A phenylalanine sits among lysines on a helical face of this target, a histidine kinase from Flavobacteriaceae (possibly just one domain of it). An 87-residue minibinder lays its first two helices across that face. All structures and binding changes here are computed predictions, and none is a lab measurement.

Target sequence: MSKHDFESAITKLISLKNSFDVFLKNNASQDSFEKIESDTEFGKAVAEIFNENKDNPNAKNLDFQYKKLIQIANDIQHLKTVNDNTLPDWLEDELEAVFKKIKDLLAILEKELN

Starting binder: SIENESEEEREFRERAIHRLKILVKLAKEYKKILPDDDVIELAQNYIEDKPNERLKELLKEIFEGSIGKGVNEFIVELEKKIEELEN

Predicted complex (target, then binder):
């Protein structure tokens, strides 16, 4: 019996990715950014995994990648505000890479913890 | 010099600064709840992500300069590199 519901975590990750896609397409919107920061069902799932598995390197890295993801969103909000809603392509590439890493870490953790 | 910088060099510099600043913020947060070795291991995982080989090499250089030191000294080295890249 699984201690962690990784299928639910993946669903929440997809929902978060959709919120980021909307955020990237819109002008600098405080509402879009606050939605990412405050409605963090995926963040809660990550925190649960990390808090229950603090010695696990992949759980630590998952928490790190999630926090990095939120910091990237904060930087994008700032750049949109000061840069006439223009973003460098490398920033979007980094964001995509973080989402891929998070998905990969969840797959690894599912095998390790279930 | 920044004045004679190609667009490719500016892009690398901006990416490096961005990534180093995130690493400083997260290292400062994690040092409060994890041993130094764990924080450094997390930073190494960040380096091993391969979106940019030049950035990976730069971060590896910072790690090598921090060998035998704690996370506080590692953060100082990161901050020094950020300042160097910004001027």

Mutations are always in the binder, and each mutant is compared with the baseline, the best design so far.

Start with Y30F and E64D. In helix 1, Tyr30 hydrogen-bonds to target Asp63 and the Phe64 backbone and rests against Phe64 and Lys67, while binder Glu64, in helix 3, has no lasting contact. This variant should bind far less tightly than the baseline. It cannot be placed reliably on the target, so the cause stays open.

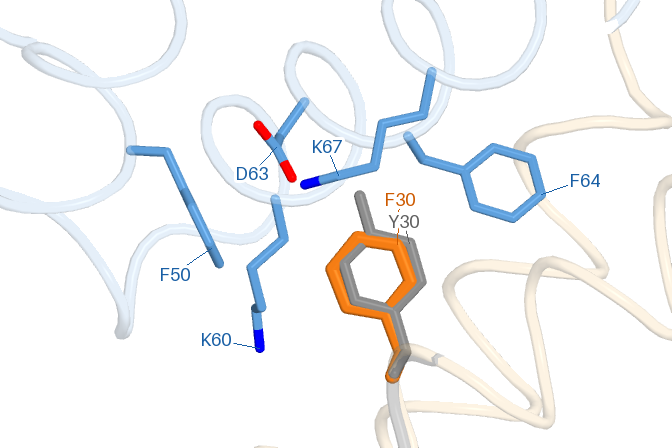
Y30F laid onto the earlier pose near target Asp63, Phe64 and Lys67, with the old side chain gray, the new one orange and target residues blue. Throughout, dashed lines are the polar contacts of just the one model drawn; a bond that most other predictions lack is treated as absent in the text.

E14D shortens a helix 1 side chain that grazes target Trp90, and D38E lengthens a helix 2 acid paired with target Lys60. Predicted affinity holds, and the baseline stays. Both contacts survive, suggesting that the flexible lysine can reach either acid.

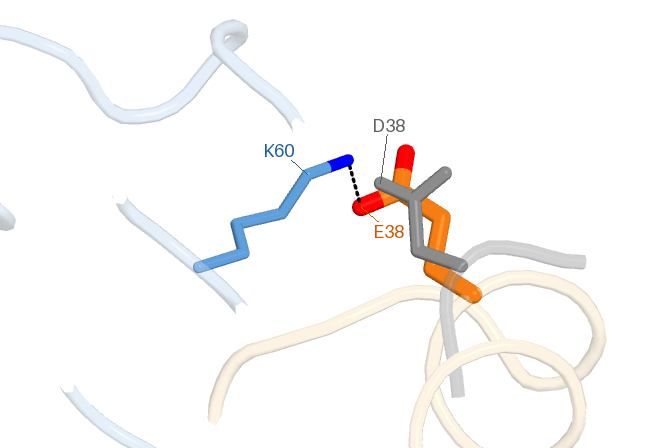
D38E beside target Lys60.

E41I and L42Y change helix 2, where Glu41 brushes target Pro57 and Lys60, and Leu42 lies against Lys60 and Phe64. This binder is a much weaker predicted hit, with no dependable placement. Tyrosine may be too bulky here, though E41I could contribute.

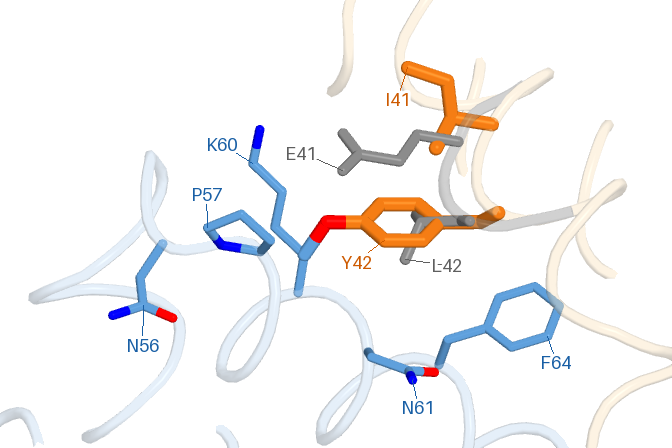
L42Y and E41I near target Pro57, Lys60, Asn61 and Phe64.

E14R and R15I both concern target Trp90, which Glu14 skims and Arg15 leans on. The mutant should bind less tightly than the baseline. Ile15 still meets the ring, Arg14 has no stable partner, and binder Ile22 gains target Ile72. Arginine may suit an aromatic face better than a branched side chain does, but the contacts don't settle it.

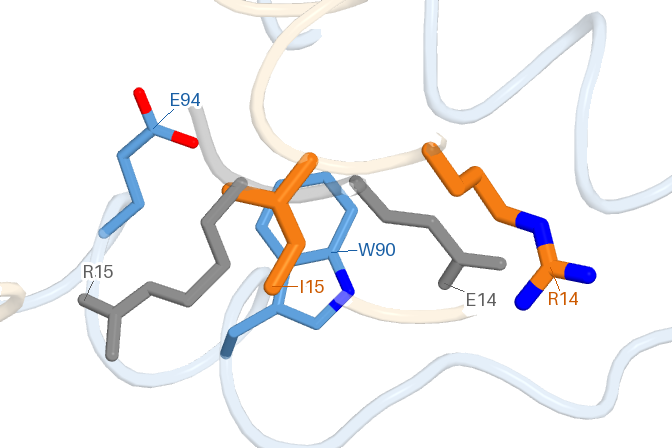
R15I and E14R near target Trp90 and Glu94.

Y46F removes the hydroxyl from a helix 2 ring lying against target Phe64 and Lys68, and K50E reverses a loop charge with no regular target contact. As a result, modelled affinity increases greatly, and both mutations enter the baseline. Phe46 keeps the same partners, Glu50 stays clear, and binder Tyr30 and Asp38 add packing against target Asp63 and Lys60, respectively. Avoiding burial of a hydroxyl may help, as may extra negative charge near a lysine-rich surface. The two effects cannot be separated.

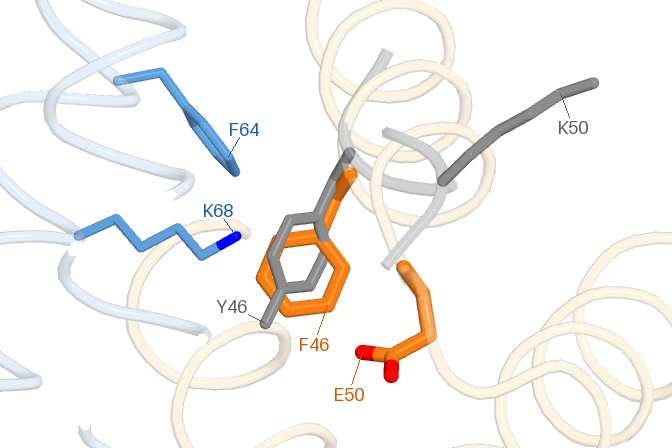
Y46F and K50E with target Phe64 and Lys68.

Next come H18F and K25R in helix 1. His18 hydrogen-bonds to target Asp75 and Glu94 and touches Trp90 and Leu91, while Lys25 hydrogen-bonds to target Gln71. The result is a comparable predicted hit and is not kept. Phe18 lies against target Asp75, Leu79 and Trp90, and Arg25 holds Gln71 while adding a salt bridge to Asp75. These gains may offset the lost histidine bonds.

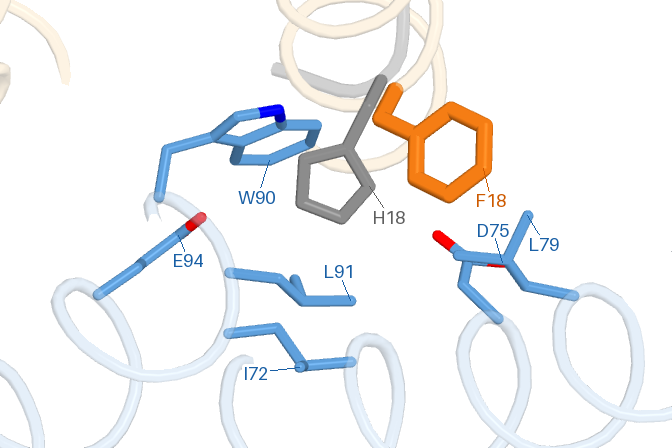
H18F among target Asp75, Leu79, Trp90 and Glu94.

L23H and E41Q alter two marginal contacts, helix 1 Leu23 with target Phe64 and Glu41 with target Pro57. The variant is expected to bind less tightly. Neither new residue stays in touch with the target, and binder Glu50 comes close to target Glu94. That repulsion, or losing a hydrophobic leucine, could explain the drop.

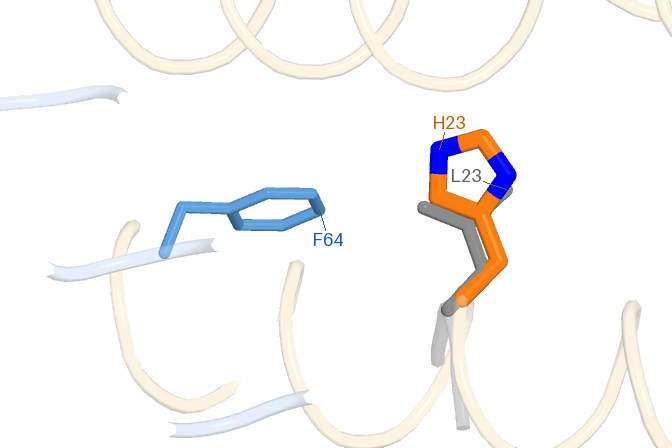
L23H beside target Phe64.

R15E and F46R replace the arginine on target Trp90 and the ring on target Phe64 and Lys68. Computed affinity falls sharply, and the binder sits differently. Glu15 now meets Phe64 and pairs with Lys68, while Arg46 bonds to target Gln71 and Asp75. New salt bridges apparently fail to make up for the original packing.

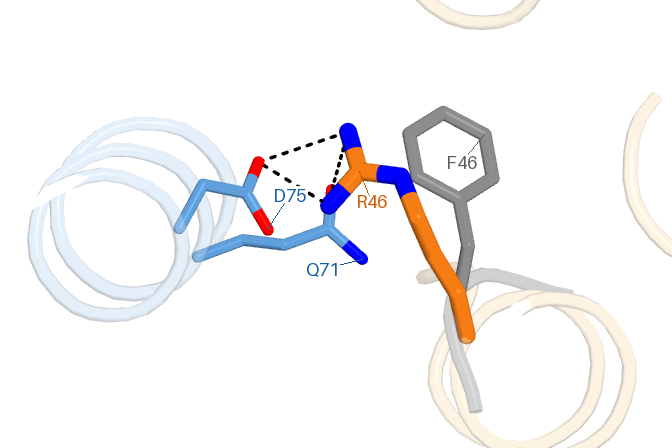
F46R near target Gln71 and Asp75, with the old binder laid onto the new pose.

L34K changes a loop leucine resting on target Lys60, and D49Q neutralizes a helix 2 acid that, in this baseline, hydrogen-bonds to target Gln65 and pairs with Lys101. This is a far weaker predicted hit, without a trustworthy pose. Putting lysine beside lysine and removing a salt bridge are both plausible costs.

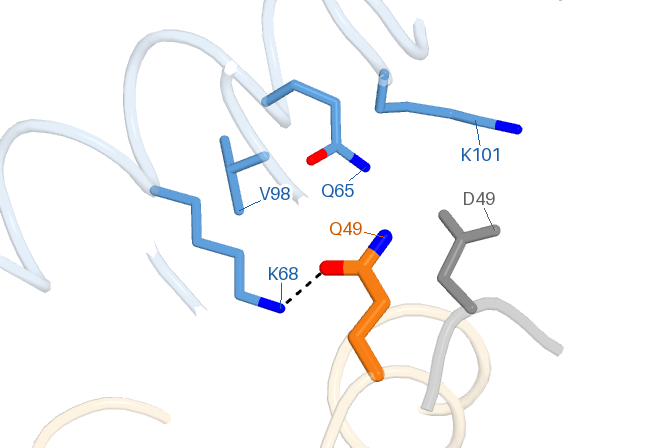
D49Q near target Gln65, Lys68 and Lys101.

H18N replaces the histidine bridging target Asp75 and Glu94, and E29Q changes a helix 1 acid just reaching target Lys67. The mutant should bind about as well as the baseline, which is retained. Asn18 keeps the Asp75 hydrogen bond and touches target Trp90, Gln29 still skims Lys67, and binder Glu50 nears Glu94. The histidine's bond to Glu94 therefore looks dispensable.

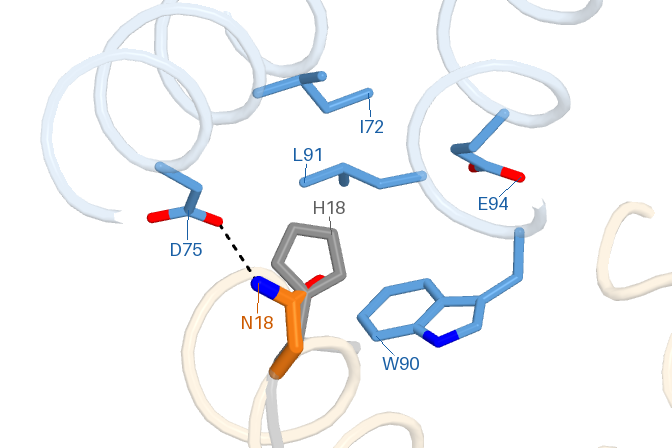
H18N near target Asp75, Trp90 and Glu94.

R19L and L26A are both in helix 1, where Arg19 forms a salt bridge with target Glu94 and Leu26 nestles among target Phe64, Lys67 and Lys68. Predicted affinity decreases steeply. Leu19 hardly reaches Glu94, and Ala26 keeps only Phe64. Surrounding contacts shuffle too, with target Lys60 losing binder Leu34 and gaining Glu41. Alanine probably leaves a gap, although its effect isn't isolated.

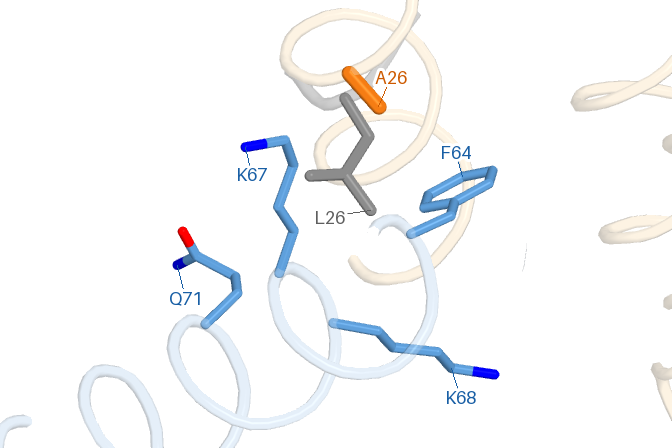
L26A among target Phe64, Lys67, Lys68 and Gln71.

I22V trims a helix 1 residue lying on target Gln71, and L42I reshapes the leucine against target Lys60, Asn61 and Phe64. The pair gives a much weaker modelled hit. Val22 keeps Gln71, but Ile42 retains only Phe64, and binder Tyr30 loses target Lys67. Exact shape seems to matter, since even these conservative swaps loosen the packing.

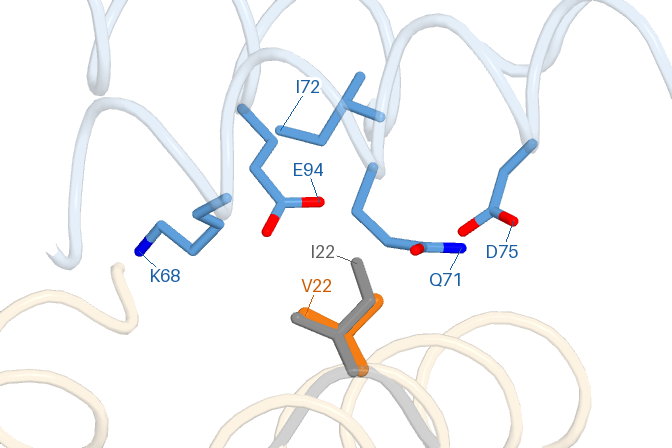
I22V near target Lys68, Gln71 and Ile72.

L26K puts a charge where leucine meets target Phe64, Lys67 and Lys68, while I33L alters the helix 1 contact with target Phe50. This variant should bind far less tightly, and no convincing pose emerges. A lysine between two target lysines is a likely problem, though I33L may share the blame.

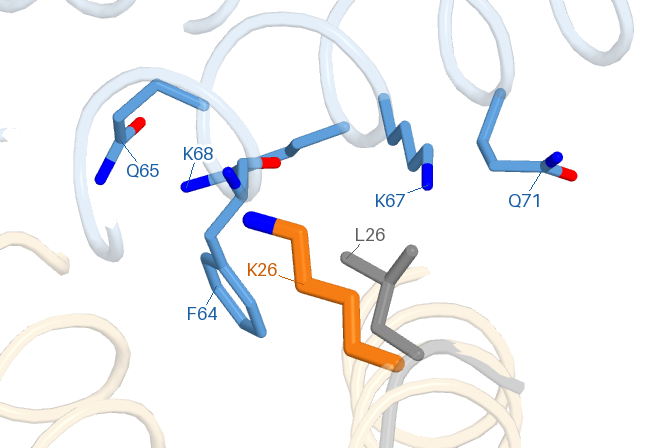
L26K laid onto the earlier pose near target Phe64, Lys67 and Lys68.

R19S removes the arginine paired with target Glu94, and Y30F changes the tyrosine hydrogen-bonded to target Asp63 and the Phe64 backbone. Predicted affinity increases, making this the new baseline. Ser19 only grazes Glu94, while Phe30 keeps its packing against Asp63, Phe64 and Lys67. Binder Ile22 gains target Ile72, and Asp49 loses its bond to target Gln65. The ring seems sufficient at position 30, but the contacts don't clearly explain the gain. The earlier loss with Y30F may reflect E64D or the different background.

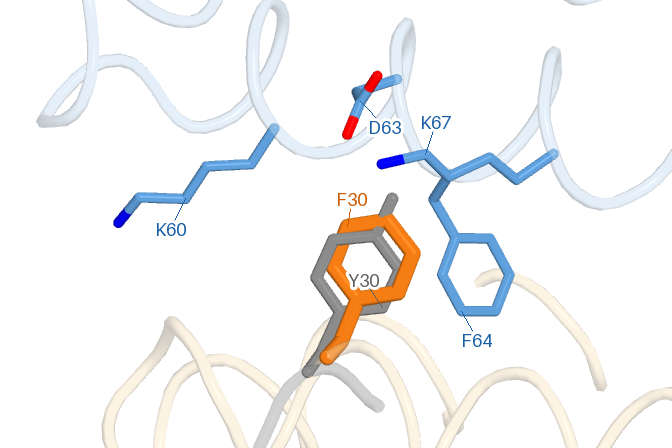
Y30F near target Lys60, Asp63, Phe64 and Lys67.

L42F enlarges the residue against target Lys60, Asn61 and Phe64, and D49N removes the charge paired with target Lys101. This binder is predicted to be a far weaker hit and has no reliable placement. Crowding at 42 and a lost salt bridge at 49 would each agree with the earlier mutants there.

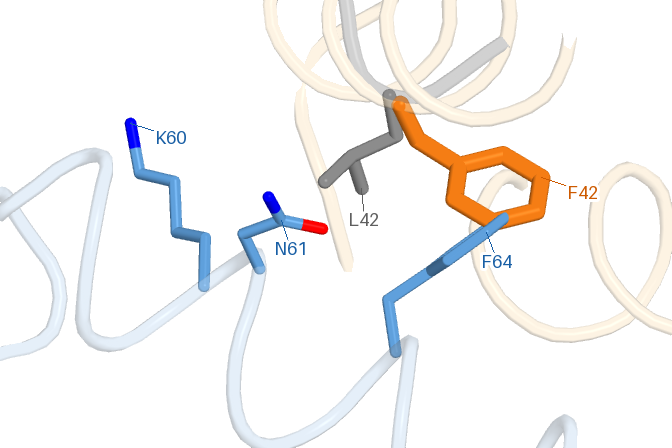
L42F laid onto the earlier pose near target Lys60, Asn61 and Phe64.

R10Q changes a helix 1 arginine that brushes target Asn83, and L26W replaces the leucine now touching target Phe64, Lys67, Lys68 and Gln71. The mutant should bind much less tightly than the baseline. Its position on the target is uncertain, possibly because tryptophan overfills the space that leucine occupies.

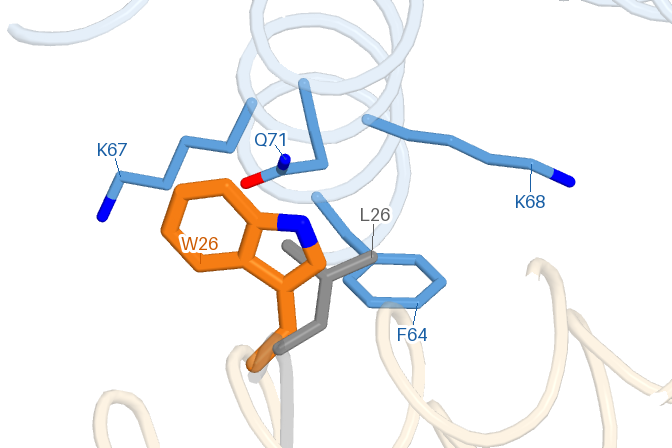
L26W among target Phe64, Lys67, Lys68 and Gln71.

The best design overall carries R19S, Y30F, Y46F and K50E, and is predicted to bind far better than the start.

Final binder: SIENESEEEREFRERAIHSLKILVKLAKEFKKILPDDDVIELAQNFIEDEPNERLKELLKEIFEGSIGKGVNEFIVELEKKIEELEN

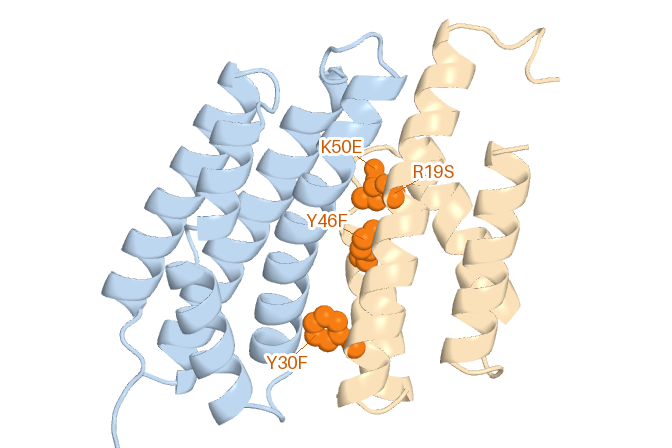
The final complex, with the target pale blue, the binder pale orange and the side chains changed by R19S, Y30F, Y46F and K50E as orange spheres.

The predictions favor a close hydrophobic fit around target Phe64, with leucines at binder positions 26 and 42 and phenylalanines at 30 and 46. Acids flank that patch: Asp or Glu at 38 for target Lys60, and Asp49 for target Lys101. Along helix 1, they favor keeping Ile22 against target Gln71 and Ile72, and Arg15 on target Trp90. Position 18 is more forgiving, accepting histidine, phenylalanine or asparagine, and position 19 needs no salt bridge.

Because the mutations come in pairs, these individual preferences remain inferences. With that caveat, the predictions argue against resizing or reshaping either leucine, placing positive charge at 26, 34 or 46 beside the target's lysines, and neutralizing binder Asp49.